# A minibinder against a HicB family antitoxin

We begin with a 92-residue minibinder that lays two of its helices against a helix of its target, a type II toxin-antitoxin system HicB family antitoxin from a Chloroflexota bacterium. All the structures and binding outcomes here come from computation, not from measurement.

The target sequence: MIARTHLSPSEQLVLEELQAHPETRYQRSCPELNDLAREHGYTLQGLANALRPLVNKRYISEERVGRNIDFFYSPDGAGLTQPGQKRRFTVGFSSGEDGYIVASVPALPGCHSQGRTIEEARFNIREAMQGYLASLKFLGEPIPAEETVEQVEVSV

The starting design: SNRFLNFFFKQMLTLLVAKAYRLNLSDEEKRRLFEYYSEKLFDLMGFKDEEKEVIKKLFEELAELVINPKTTKEEIEKKIDEMVEILVYFLQ

Predicted complex (target, then binder):
């Protein structure tokens, strides 16, 4: 589904808030939403009423936590990526031509970086991964699961 | 940092183009798709008003390349690389 659906002003405002704070979980009566409503001339209820339509249009996600429902920005719409969660990905390091160390991330196709030392390559690939994952979140694309990597001993 | 921004913009534009091809969209729907994500990018990042005008035009141009059935993969990749350079420059 392309983004042809028109959002009301309150829906746009709430979406922008959640997008700007992807690690924050919102409720209908949280201080963050109340502050946003006050700043923009809405009642808390009027702004909170935008949450359900945004979930229905798959712009944001919900998760039931006890008696409450948490709302948060998630590109996959299924809540597979939680705000504040850390994700682990296997990084492969290899020697390339010219003495550079190449880092790649099997679970993130095309996510590569280089460094003159393993420490530099490690720093560079971390930044590349952050940019890569941010682009997936921006486009509402699912975050790939980390592949399992094992070292297997064999007789030679 | 410039490395983060380069990877973000490169991957974002590449995936946006892939999304446009995958969804079997009409030409007008493709134009709206690229416009929507240009506006979403403005909301995410602090571009100046004159920079937003340039970026909007770049997204429109990329959409037209995607719409044109004669456009090669190499032409799209070149356009994306040009857009990444401009976007990173604006945010320095």
């Amino acid at each position: 589904m392309i983004a042809r659906t028109h959002l009301s002003p309150s829906e746009q405002l709430v979406l922008e808030e959640l997008q700007a704070h992807p690690e924050t979980r919102y409720q209908r009566s949280c201080p963050e939403l109340n502050d946003l409503a006050r700043e923009h001339g809405y009642t808390l209820q009027g702004l909170a009423n935008a949450l359900r339509p945004l979930v229905n249009k798959r712009y944001i996600s919900e998760e039931r936590v006890g008696r409450n429902i948490d709302f948060f920005y998630s590109p996959d719409g299924a809540g597979l990526t939680q705000p504040g969660q850390k994700r682990r990905f296997t990084v492969g390091f290899s020697s390339g031509e010219d003495g550079y160390i190449v880092a790649s991330v099997p679970a993130l196709p095309g996510c590569h970086s280089q460094g003159r030392t393993i420490e530099e390559a490690r720093f560079n690939i971390r930044e590349a991964m952050q940019g890569y994952l941010a682009s997936l979140k921006f486009l509402g694309e699912p975050i790939p699961a980390e592949e399992t990597v094992e070292q297997v001993e064999v007789s030679v | 940092s410039n490395r983060f921004l380069n990877f973000f913009f490169k991957q974002m534009l590449t995936l946006l183009v892939a999304k446009a091809y995958r969804l079997n969209l009409s030409d007008e729907e493709k134009r709206r798709l690229f416009e929507y994500y240009s506006e979403k990018l403005f909301d995410l990042m602090g571009f100046k008003d004159e920079e937003k005008e340039v970026i909007k035009k770049l997204f429109e141009e990329l959409a037209e390349l995607v719409i044109n059935p004669k456009t090669t993969k190499e032409e799209i990749e070149k356009k994306i690389d040009e857009m990444v350079e401009i976007l990173v420059y604006f945010l320095q």

The binder's first helix follows the target from N124 to E141. At one end, binder R3 forms a salt bridge with target E127; at the other, binder K19 and R22 pair with target E141. Between them lies a mostly hydrophobic face, while the binder's second helix gathers Y37, K40, L41 and L44 around target F138.

Each round makes substitutions in the current lead, the best binder so far, and is judged against it.

## Along the first helix

Round one is R22K, at an arginine that forms a salt bridge with target E141. The substitution is predicted to be harmless, and we keep the starting design. Lysine finds no lasting partner, and the binder repositions, suggesting that this particular bridge is dispensable.

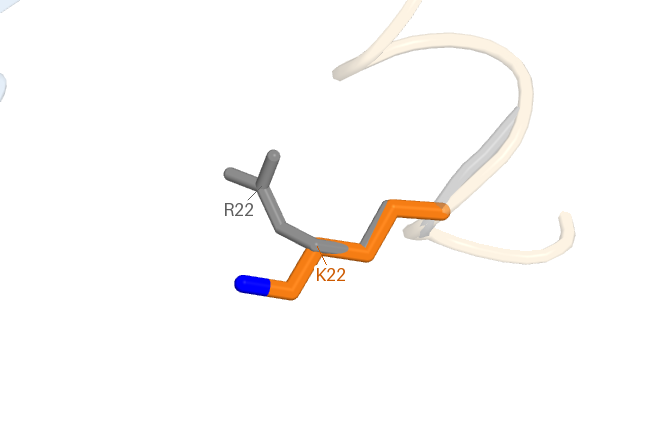
R22K, with the old side chain in gray and the new in orange; target residues, blue in close-ups, are too distant to appear here. The close-ups each come from a single predicted structure, whose polar contacts are dashed; the text goes by what most predictions agree on, which may be fewer bonds.

Round two tries S1T, just ahead of the helix, where serine hydrogen-bonds to target E127. The prediction is essentially unchanged, so serine stays. Threonine keeps the bond and adds some packing against E127 as the binder moves, but at a chain end that may count for little.

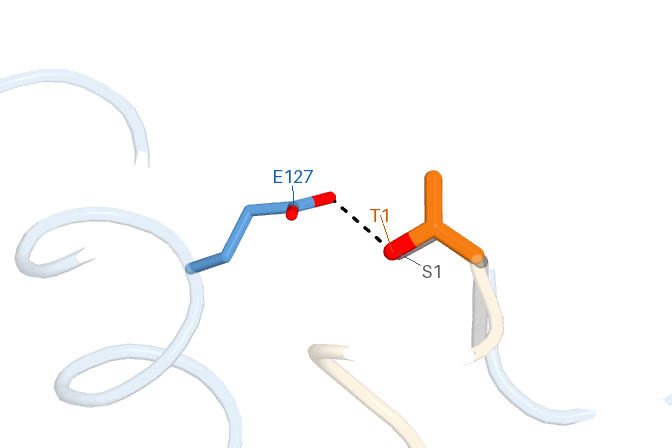
S1T beside target E127.

Round three combines R3Q, Q11N and Y36E. Binder R3 engages target N124 and E127, Q11 hydrogen-bonds to target Y132 and touches S135, and Y36 has no regular partner. The variant comes out about level and is set aside. In an altered pose, Q3 only grazes the target, N11 meets Y132 without the hydrogen bond, and E36 stays unengaged. Perhaps the lost polar bonds do little more than repay the cost of shedding water.

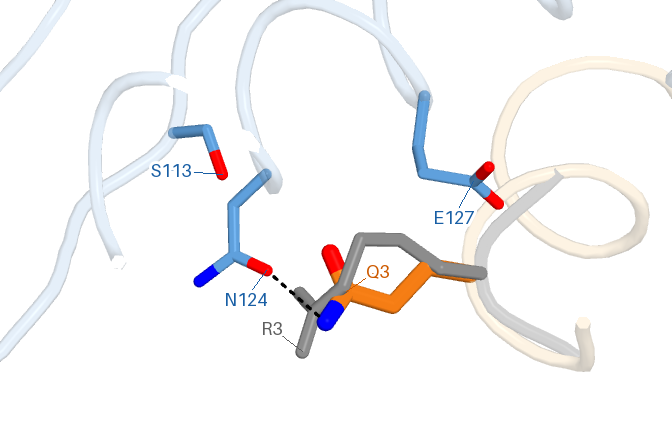
R3Q with target S113, N124 and E127.

Round four brings F4H, E29L and R32Q. F4 rests on target Q130, G131 and A134, while the other two, on the second helix, have no steady partners. The predicted effect is neutral, and the current lead stands. The binder moves and H4 disengages, while L29 brushes target V65 and Q32 meets target G66. Losses and gains may be cancelling.

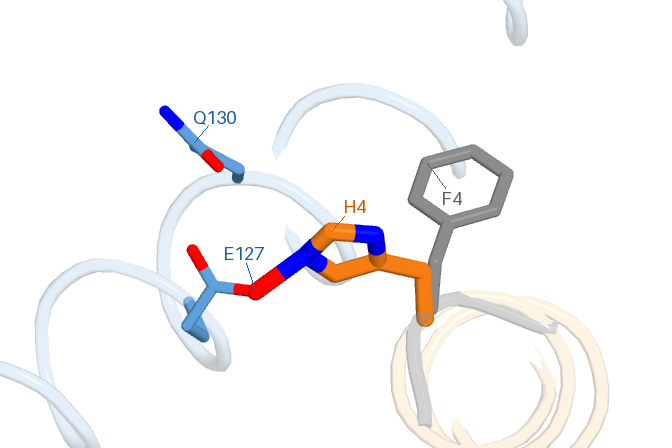
F4H with target E127 and Q130.

Round five is Q11S alone, replacing the glutamine that lies against target Y132 and S135 and hydrogen-bonds to the former. It comes out far ahead in the prediction and becomes the current lead.

Serine still touches Y132, without the hydrogen bond. But consider its neighbours: as the binder resettles, F8 and M12 gain backbone hydrogen bonds to target S135, and L15 trades target L139 for Y132, although F4 loses target A134. A plausible reading is that glutamine props the helices apart, and a small, uncharged side chain lets them fit together. Round four gains similar contacts without benefit, however, so those contacts cannot be the whole explanation.

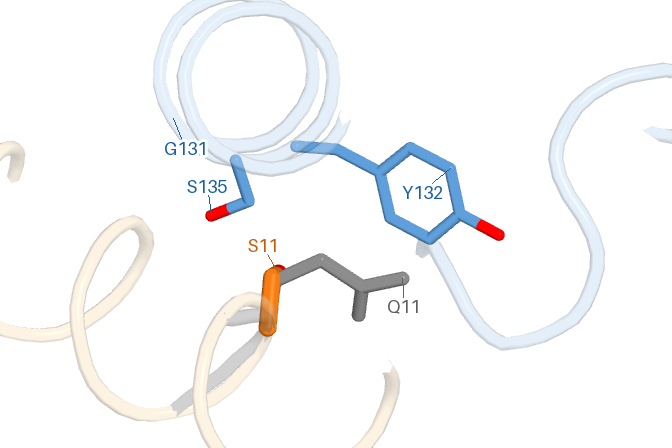
Q11S among target G131, Y132 and S135.

## The second helix and the centre of the interface

Round six makes S38R, at a second-helix serine with no regular target contact. This is predicted to be harmless, but is not adopted. Arginine finds no partner either, which probably explains the indifference, though binder K19 loses a hydrogen bond to the backbone of target L139.

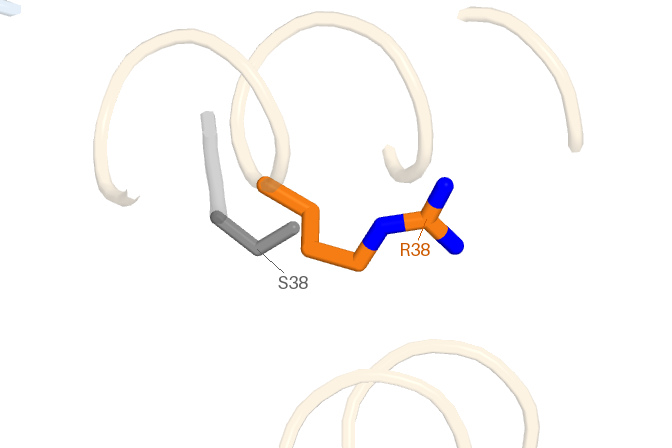
S38R, with no target residue near enough to show.

Round seven tries S11A, at the serine facing target Y132. The prediction is about even, and we retain serine. Alanine touches the same tyrosine, with some movement of the binder. So small size seems to matter more here than the hydroxyl group.

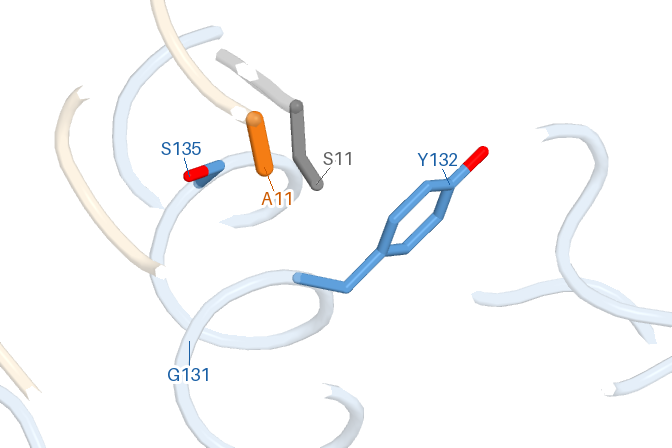
S11A among target G131, Y132 and S135.

Round eight combines K19H, K40W and M45W. K19 bonds to the backbone of target L139 and pairs with E141; K40 lies along target F138 and bonds to its backbone; M45 skims target L80. The predicted effect is strongly negative, and the variant is dropped. It cannot be placed reliably on the target, so we have no new contacts to read. Losing both lysines could release this end of the target helix, or the tryptophans could crowd the interface, but we cannot single out one substitution.

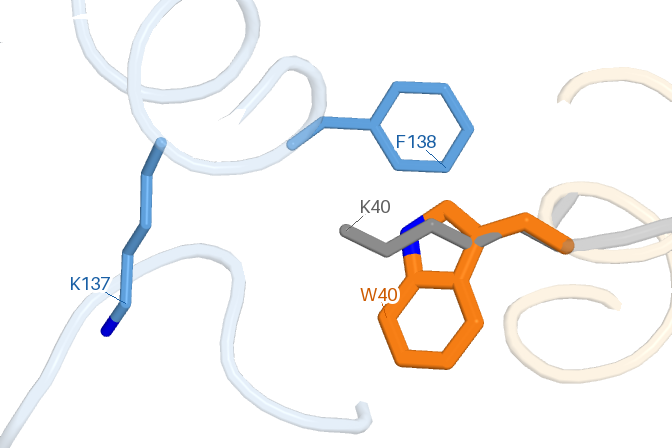
K40W, overlaid on the current lead's pose, with target K137 and F138.

Round nine is M45D, at that same methionine near target L80. It makes no real predicted difference, and methionine stays. Aspartate just reaches target I2, while binder L44 loses contact with target A78 and F138. In this pose, position 45 appears peripheral enough to tolerate a charge.

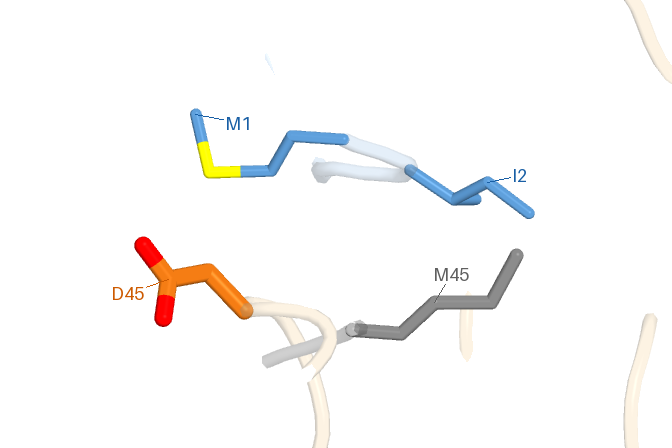
M45D with target M1 and I2.

Round ten brings M12K, R22N and D43N. M12 sits against target F138 and has a backbone hydrogen bond to S135, R22 pairs with target E141, and D43 grazes target R58. This variant falls far behind in the prediction and is discarded. No dependable binding arrangement emerges. Burying lysine's charge in a hydrophobic patch is a reasonable suspect, especially as round one tolerates losing the R22 bridge, but M12K is never tested alone.

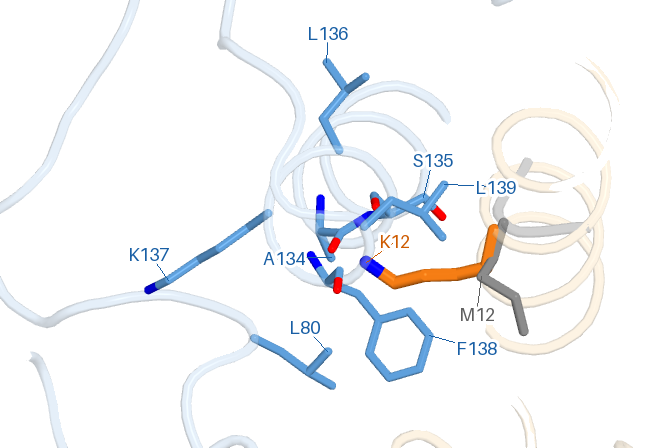
M12K, overlaid on the current lead's pose, with target residues including S135, F138 and L139.

## The aromatic residues near target E127

Round eleven makes F7L, at a ring resting on target E127 and A128. The predicted effect is neutral, leaving the current lead in place. The binder adjusts and leucine reaches both residues, so this contact apparently does not require an aromatic ring.

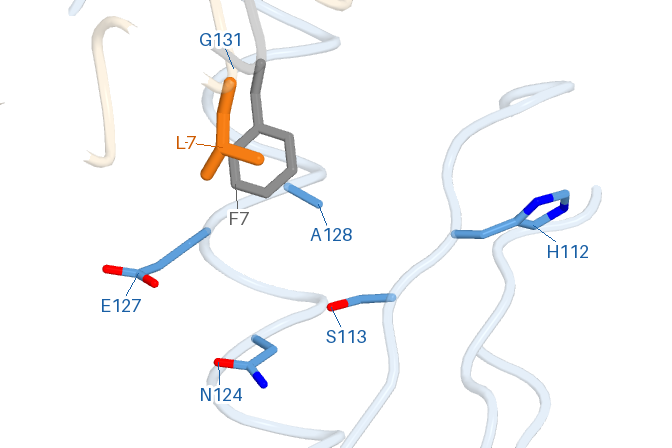
F7L with target residues including S113, E127 and A128.

Round twelve combines F4Y, F7Y and D49E. F4 now contacts target L80, Q130 and G131, F7 contacts target E127 and A128, and D49, on the third helix, has no lasting partner. Together they are predicted to be helpful, and all three enter the current lead.

Y4 keeps Q130 and G131, Y7 adds target S113, and E49 remains unengaged. The binder also reseats: L44 gains a backbone hydrogen bond to target N68, while M45 meets target V65 and bonds backbone to backbone with target R67. Tyrosine preserves the ring and adds a polar tip, which may suit this partly polar surface. The distant contacts may help too, and the credit belongs to the set.

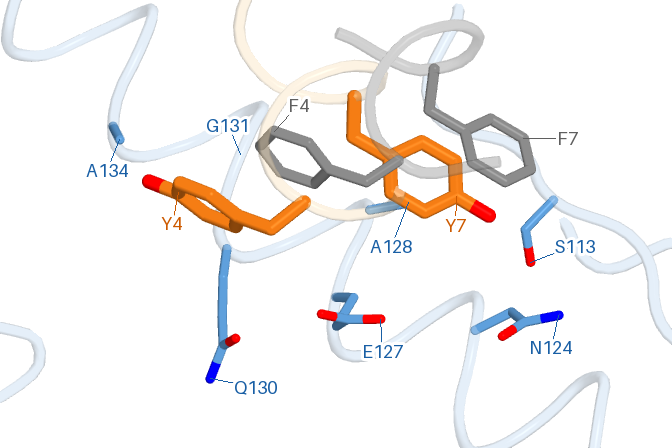
F7Y and F4Y with target residues including S113, E127, A128, Q130 and G131.

## Around target L139 and back along the helix

Round thirteen tries L16M, where leucine touches target L139. The variant comes out level in the prediction, and leucine stays. Methionine holds the same contact, and binder K19 adds packing against target E141. Either hydrophobic side chain seems adequate.

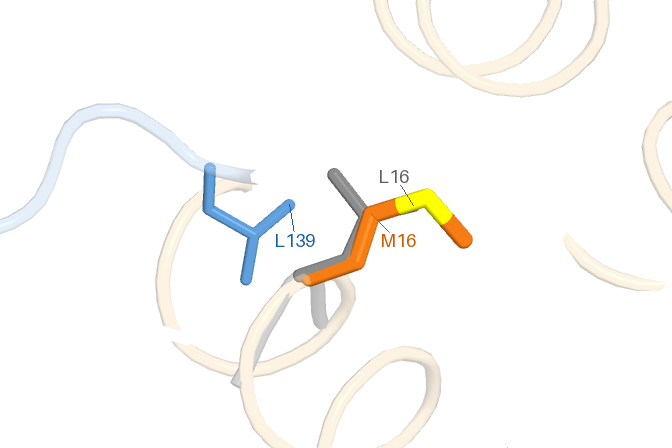
L16M beside target L139.

Round fourteen brings S11D, Y37W and G46S. S11 faces target Y132; Y37 covers target F138 and L139 and bonds to the latter's backbone; the loop residue G46 brushes target R67 and N68. The combination is predicted to be harmful and is not kept.

D11 still touches Y132, W37 adds target Y73 but loses its hydrogen bond, and S46 disengages. As the binder moves, K40 and L44 lose their hydrogen bonds as well. A charge in the snug site at position 11 could be costly, as could the larger ring or the loss of glycine's flexibility.

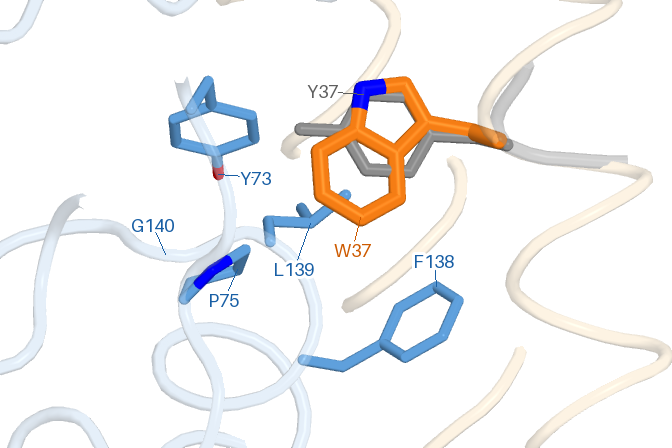
Y37W with target residues including Y73, F138 and L139.

Round fifteen combines Y7E, R22K and L91V. Y7 contacts target S113, E127 and A128, R22 pairs with target E141, and L91, on the fourth helix, leans on target G66 and R67. The variant comes out behind in the prediction, and the current lead stands. E7 retains only A128, K22 and V91 lose their partners, and in the altered pose binder R3 loses its bridge to E127. Repulsion between binder E7 and target E127 is plausible, though the lost packing may also contribute.

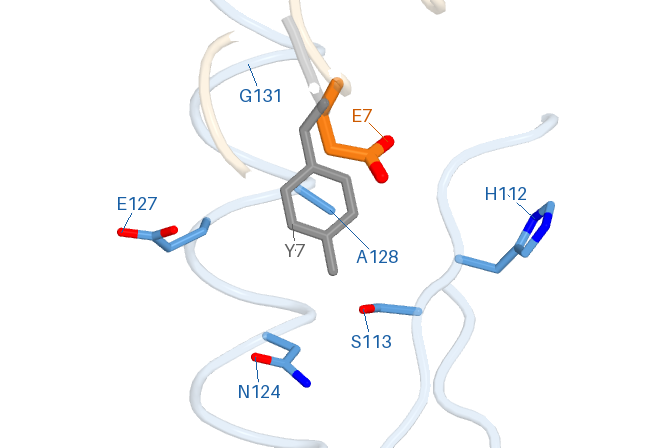
Y7E with target residues including S113, E127 and A128.

## The whole interface

The best design is the one from round twelve, carrying F4Y, F7Y, Q11S and D49E. It is predicted to be far ahead of the start, with a confidently modelled interface.

Its sequence: SNRYLNYFFKSMLTLLVAKAYRLNLSDEEKRRLFEYYSEKLFDLMGFKEEEKEVIKKLFEELAELVINPKTTKEEIEKKIDEMVEILVYFLQ

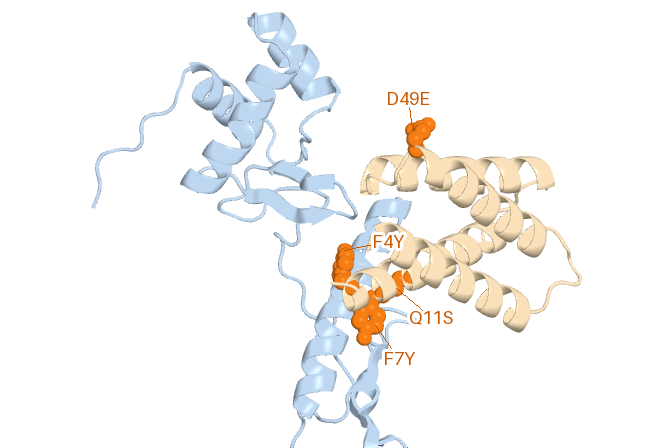
The final complex, with the target pale blue, the binder pale orange, and side chains that differ from the start as orange spheres.

So what does this target want? Most clearly, the predictions favor a small, uncharged residue, serine or alanine, at binder position 11, opposite target Y132. Around it, the favored design keeps hydrophobic residues at 8, 12, 15, 16, 41 and 44, covering target Y132, L136, F138 and L139, though most of these are untested individually. Tyrosines at binder positions 4 and 7 are favored as part of a set.

At the edges, that design uses binder K19, Y37 and K40 to hydrogen-bond to the target backbone at F138 and L139, while binder residues 43 to 45, 90 and 91 engage target V65 through N68. The predictions disfavor combinations that put a charge at binder position 11 or 12, place an acid at 7, or replace those two lysines with bulky rings. Each of those warnings rests on several substitutions made together.